Student: How can a small helical binder cover a patch of aromatic and aliphatic side chains while accommodating the charged lysines beside it? That is the problem at this site on a DUF3703 domain-containing protein from Bacteroidota.

The target: MKFYTTLPKALSPNYKSELLKYKTEFDLGNLKSAWNHLEAAHILGQQYSYAHTFVHWKMLKFGFKIKSGKEIMGQIPRLIFGGAKSFVGKVPTGNPGGANVPPLKPFPINRNLQDIFAKAGVSKP

The starting minibinder: SDEESLQEFMPAALDNRRLLAEGRERAQNPGPKPSEYLTPEQRRLLMRNIRRILEIGRRAAEAN

Co-folded model of the target and the binder:
Amino acid sequence: MKFYTTLPKALSPNYKSELLKYKTEFDLGNLKSAWNHLEAAHILGQQYSYAHTFVHWKMLKFGFKIKSGKEIMGQIPRLIFGGAKSFVGKVPTGNPGGANVPPLKPFPINRNLQDIFAKAGVSKP
Amino acid sequence: SDEESLQEFMPAALDNRRLLAEGRERAQNPGPKPSEYLTPEQRRLLMRNIRRILEIGRRAAEAN
């Protein structure tokens, strides 16, 4: 898919920060906190093909690391379809990305992430 | 690294997205299941790419 590949520079620091926090929390054994940061990164990158796919890749790798067949198998369709847009023509806004939620269901975006989008001058997904 | 893993698996993921798009275009109003709009050959290629993605993911998780 070549529609949208590049995360805007205005979002990059927050996106990278969430990915860094994910790794830090995971290395500390704080799996729930680590996962929450990966979900935040998913939402920040949701509109941008490479950033979105990259987060789903990390979610797949997380599934392998914690030996969760559910997460592994759930991430395969998400990686293949490249997000709901290539499948149904719309982005399920605010979806956290994990196998524990329906892949096409929109979710409310929390205030912190909304503020990040607003300060970056970009539309939320 | 995760960047190297992304570069390694992205061709397979993009190939699958192309196969799905071609099948959906041919079928007009398909349901969500690939079996409803992919040829047997396209389904075989889809599965090959899925197995490749899983193997790359397994190796990456074991390395880190």

Tutor: The binder lays two helices across the patch. Every structure and outcome we discuss is computed, and none has been confirmed by experiment.

Student: What does N16A do in the binder's first helix?

Tutor: It ranks far higher and becomes the incumbent, the design that later mutants build on. Both asparagine and alanine rest against target Ile80, so the gain plausibly comes from removing a polar amide from a hydrophobic contact. It comes even though binder Phe9, Met10 and Arg17 lose touch with target Thr53.

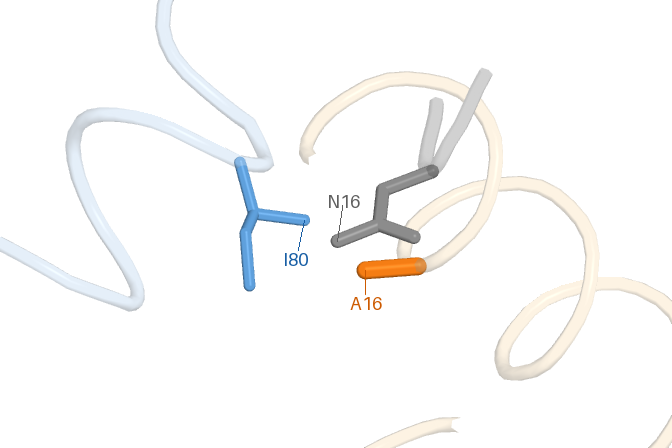
N16A beside target Ile80, with the old side chain gray, the new one orange and target residues blue. The close-ups each come from a single predicted structure, whose polar contacts are dashed; the discussion ignores those that don't recur across predictions.

Student: And A13I, a turn earlier?

Tutor: The predicted effect is neutral, so the incumbent stays. Alanine grazes target Leu79 and Ile80, while isoleucine settles against Leu79. Binder Met10 and Arg17 regain target Thr53, with no evident benefit.

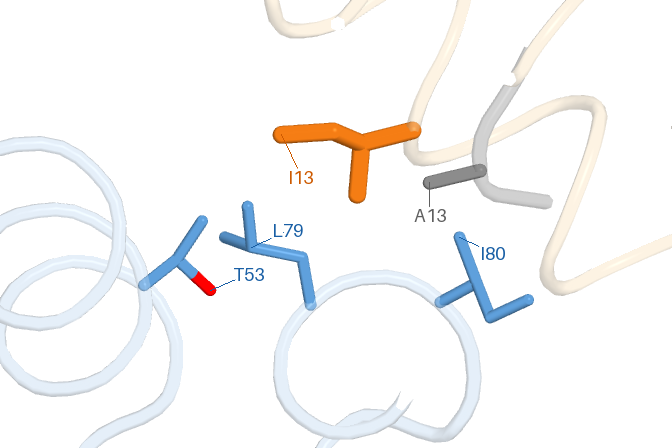
A13I with target Thr53, Leu79 and Ile80.

Student: What about shortening the nearby arginine with R17A?

Tutor: It ranks about level and is not kept. Arginine hydrogen-bonds to the backbone of target Ile80 and lies against Ile80 and Phe81. Alanine retains only the Ile80 packing, which suggests that the hydrogen bond adds little overall.

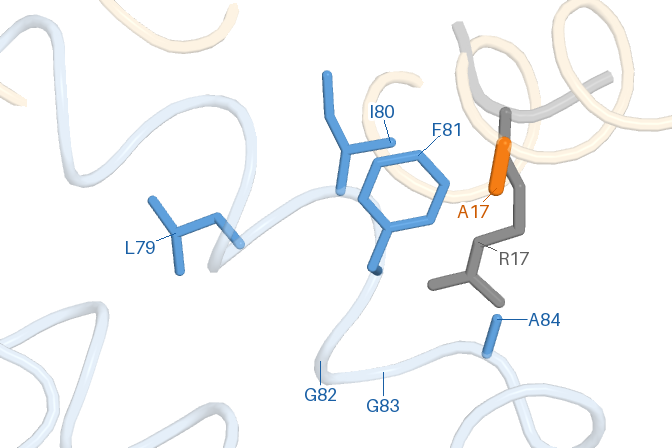
R17A with the target stretch from Leu79 to Ala84.

Student: How does D2I+I53Q fare, with a substitution in each helix?

Tutor: It scores far below the incumbent and is dropped. Binder Asp2 normally forms salt bridges with target Lys58 and Lys61, while binder Ile53 meets target Ile76. The mutant cannot be placed reliably, so its contacts are unknown. Losing the charge pairing, putting an amide on a hydrophobic surface, or both could be responsible.

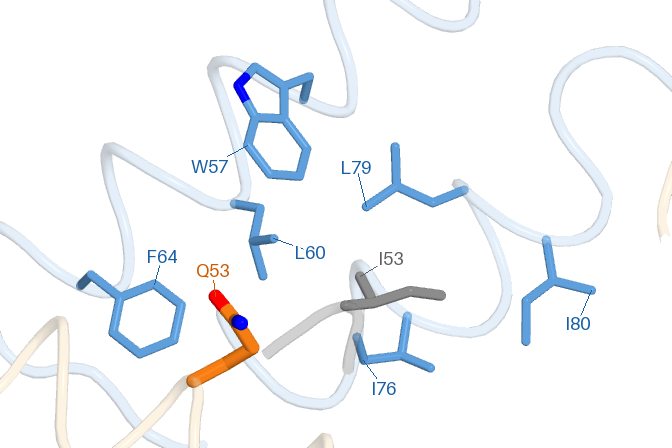
I53Q laid onto the earlier pose, with target Trp57, Phe64, Ile76 and Ile80.

Student: Does R58W in the second helix change anything?

Tutor: The ranking hardly moves, and arginine stays. Either side chain leans on target Phe64, so arginine's long hydrocarbon stem may already supply what an indole ring offers there.

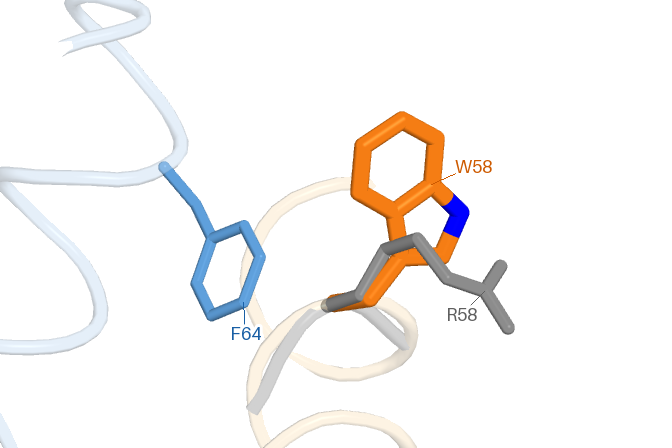
R58W beside target Phe64.

Student: What happens with F9I in the first helix?

Tutor: It is predicted to improve binding and joins N16A in the incumbent. Phenylalanine touches target Trp57 and Leu79, whereas isoleucine keeps only Trp57, which binder Ala60 now also reaches. A smaller side chain may let the helices settle more comfortably around that tryptophan.

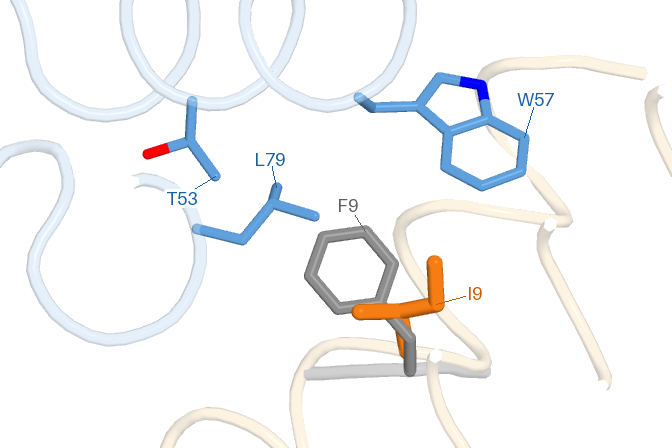
F9I with target Thr53, Trp57 and Leu79.

Student: And A13I on this background?

Tutor: It again scores level, and alanine stays. Position 13 trades target Ile80 for Leu79, and the hydrogen bond to target Trp57 passes from binder Asp2 to Ser5, apparently an even exchange.

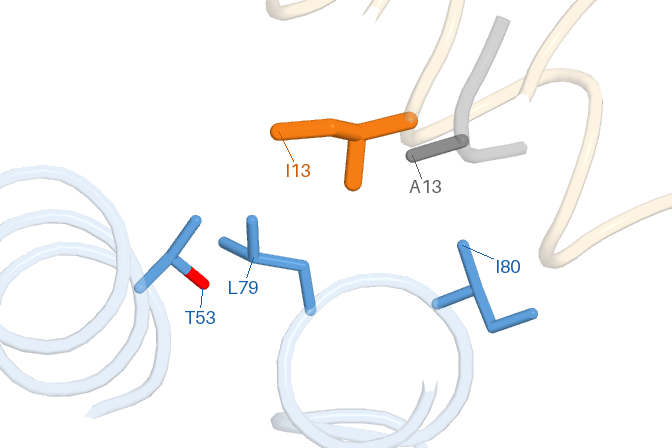
A13I with target Thr53, Leu79 and Ile80.

Student: What does L54F do in the second helix?

Tutor: Predicted binding is essentially unchanged, so leucine remains. Phenylalanine preserves the contacts with target Phe64 and Ile76 and adds Ile72. Touching more hydrophobic surface does not automatically raise a design's rank.

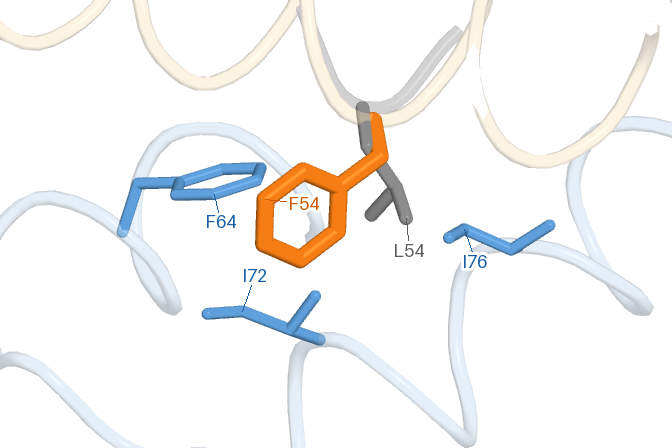
L54F with target Phe64, Ile72 and Ile76.

Student: How about I9A+Q42E?

Tutor: The predicted effect is positive, and both are carried forward. Binder Ala9 still touches target Trp57, which gains packing from binder Leu6 and takes its hydrogen bond from Ser5 instead of Asp2. Position 42, in the second helix, has no lasting target contact as either residue. Reduced crowding could help, as could extra negative charge near a lysine-rich target, but the pair does not separate them.

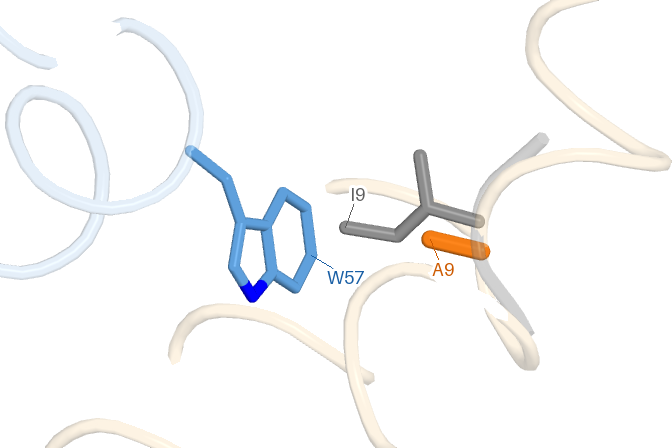
I9A beside target Trp57.

Student: What about enlarging a residue in each helix with L6F+A61L?

Tutor: That mutant ranks worse and is set aside. Phenylalanine meets the same target residues as leucine: Tyr50, Thr53, Phe54 and Trp57. Binder Leu61 keeps target Lys61 and Phe64 and adds Phe26 and Lys65, while binder Asn64 loses its hydrogen bond to Lys65. Crowding at either position is a possible cause.

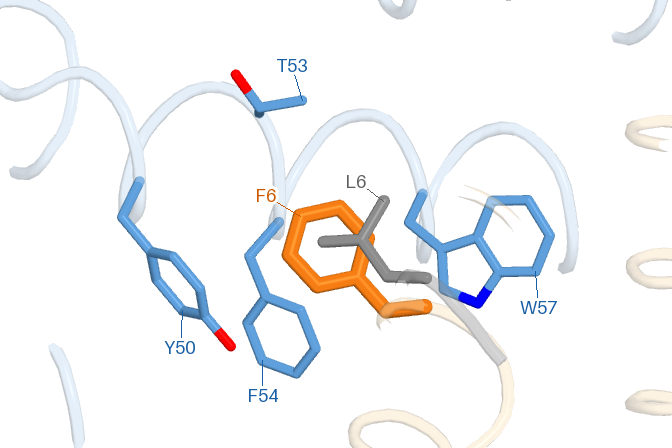
L6F with target Tyr50, Thr53, Phe54 and Trp57.

Student: And A60W, near the end of the second helix?

Tutor: It is predicted to impair binding, so alanine stays. Alanine sits against target Lys61, but tryptophan only brushes it, and binder Asp2 and Ala61 also lose their packing on that lysine. Hydrogen bonds to target Lys65 rearrange too. The ring seems too bulky to preserve the close fit.

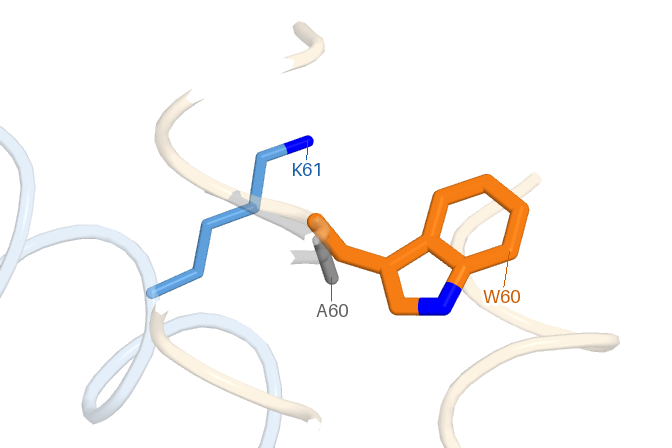
A60W beside target Lys61.

Student: What does L6M do?

Tutor: It ranks alongside the incumbent and is not adopted. Methionine covers target Tyr50, Thr53, Phe54 and Trp57 just as leucine does, consistent with their similar size and hydrophobicity.

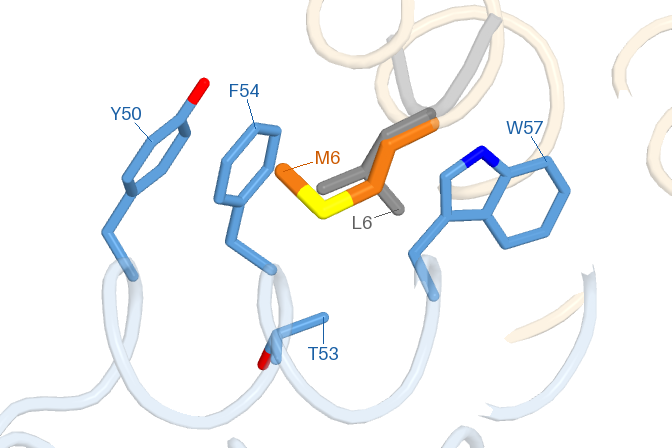
L6M with target Tyr50, Thr53, Phe54 and Trp57.

Student: And I50V in the second helix?

Tutor: The predicted effect is negligible, leaving isoleucine in place. Both branched side chains reach target Ile76, so the extra carbon appears dispensable.

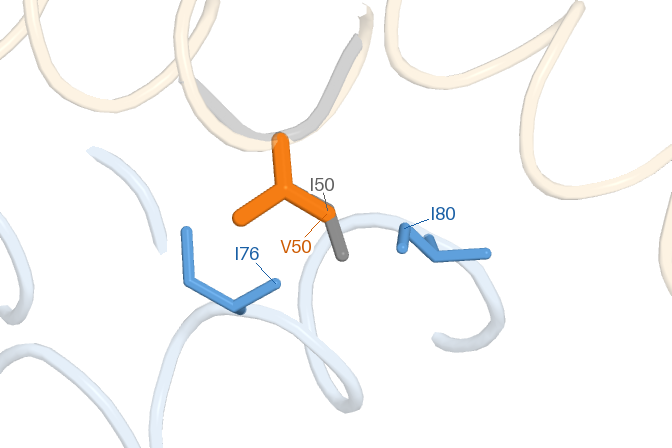
I50V with target Ile76 and Ile80.

Student: What about introducing a charge a turn earlier with M47R?

Tutor: It scores about the same, and methionine stays. Neither residue makes a persistent contact with the target, which probably explains the indifference.

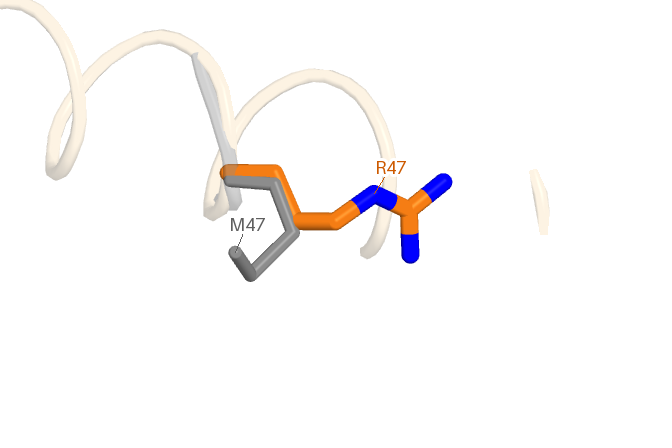
M47R, with no target residue near enough to draw.

Student: How does I56V compare, farther along that helix?

Tutor: It ranks neither higher nor lower, and the incumbent holds. Valine preserves isoleucine's contact with target Trp57, so the shorter branch seems sufficient.

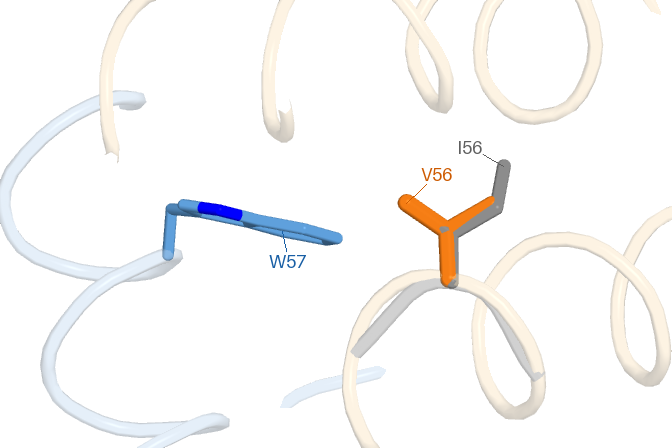
I56V beside target Trp57.

Student: And L20V in the first helix?

Tutor: Predicted binding holds steady, and leucine is retained. Leucine contacts target Phe81, while valine touches Ile80 as well. Binder Arg17 moves its hydrogen bonding from the target's Ile80 backbone to Thr53 and the Leu79 backbone, without net advantage.

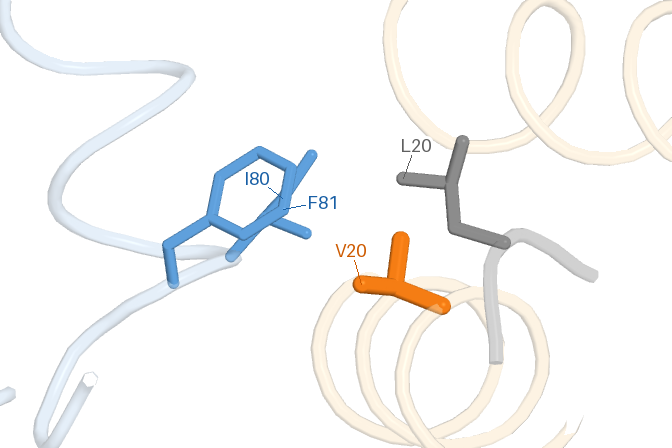
L20V with target Ile80 and Phe81.

Student: What does L20F+I56V give?

Tutor: It scores level too, and neither is kept. Binder Phe20 takes over leucine's contact with target Phe81, which binder Arg17 lets go, and Val56 still meets target Trp57. Position 20 appears to accept hydrophobic residues of several sizes.

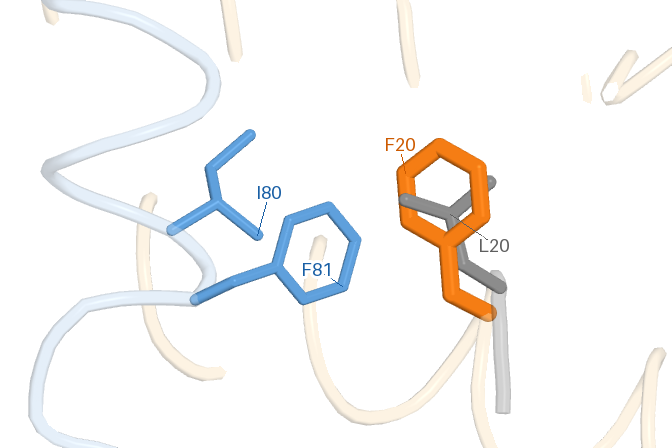
L20F with target Ile80 and Phe81.

Student: What about R17K, which preserves the charge?

Tutor: Its rank is much the same, so arginine stays. Lysine loses the backbone hydrogen bond and only skims target Ile80 and Phe81. Together with R17A, this suggests that arginine's contacts matter less than they appear to.

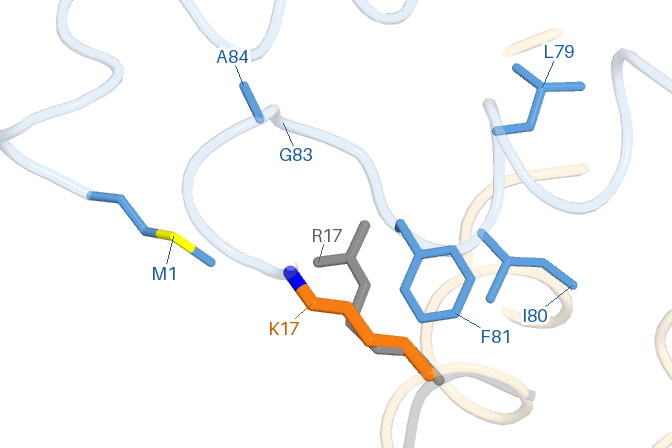
R17K with target Leu79, Ile80, Phe81 and Ala84.

Student: And S5T+G57D, one in each helix?

Tutor: The predicted effect is strongly negative, and the incumbent stands. Binder Ser5 hydrogen-bonds to target Trp57, and binder Gly57 lies just within reach of target Trp57, Leu60, Lys61 and Phe64. No dependable bound arrangement emerges for the mutant. Aspartate may force a charge into a tight, largely hydrophobic space, although threonine's added methyl could also interfere.

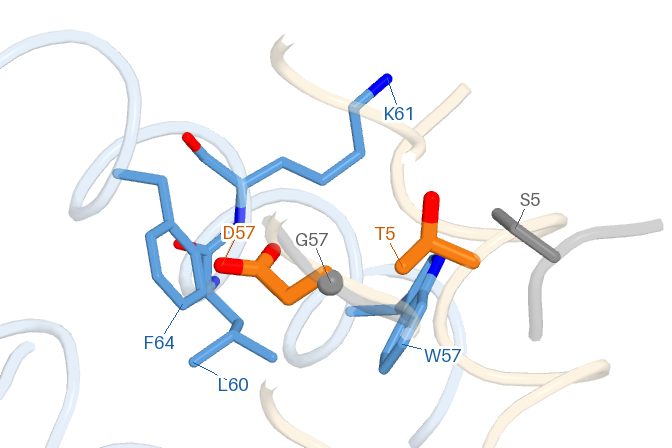
S5T+G57D laid onto the earlier pose, with target Trp57, Leu60, Lys61 and Phe64.

Student: Which design ranks best overall?

Tutor: The one carrying F9A+N16A+Q42E relative to the start. It ranks far better than the starting design, and its interface is predicted with confidence.

Its sequence: SDEESLQEAMPAALDARRLLAEGRERAQNPGPKPSEYLTPEERRLLMRNIRRILEIGRRAAEAN

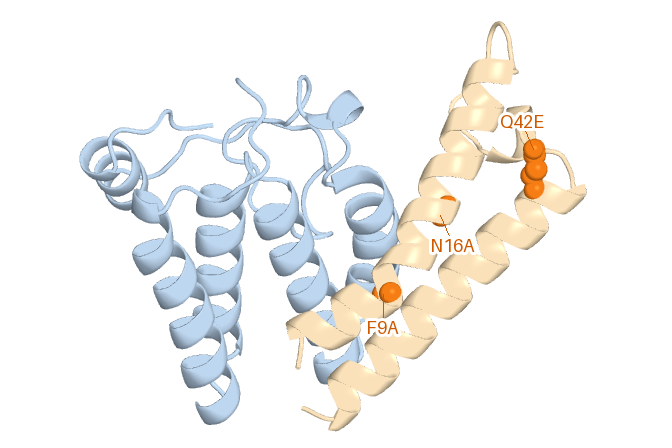
The whole complex, with the target pale blue, the binder pale orange and the side chains of F9A+N16A+Q42E as orange spheres.

Student: So what does this target want from a binder?

Tutor: The predictions favor a hydrophobic face built from modest side chains. The clearest case is alanine over asparagine at binder position 16, against target Ile80. Position 9, beside target Trp57, prefers something smaller than phenylalanine, though alanine there appears only together with Glu42.

Binder Leu6 covers the target's Tyr50, Phe54 and Trp57. Binder Ile50, Ile53 and Leu54 gather on target Ile76, while binder Leu20 meets target Phe81 and binder Ile56 meets target Trp57. Hydrophobic alternatives at 6, 20, 50, 54 and 56 can be tolerated without gain, and Arg17 is replaceable.

The predictions also favor keeping Asp2 by the target's lysines, a hydrophobic Ile53, and small residues at binder positions 5, 57 and 61, though that evidence comes from paired substitutions. They argue against a bulky ring at position 60 and, more tentatively, against new polar or charged groups within the hydrophobic face.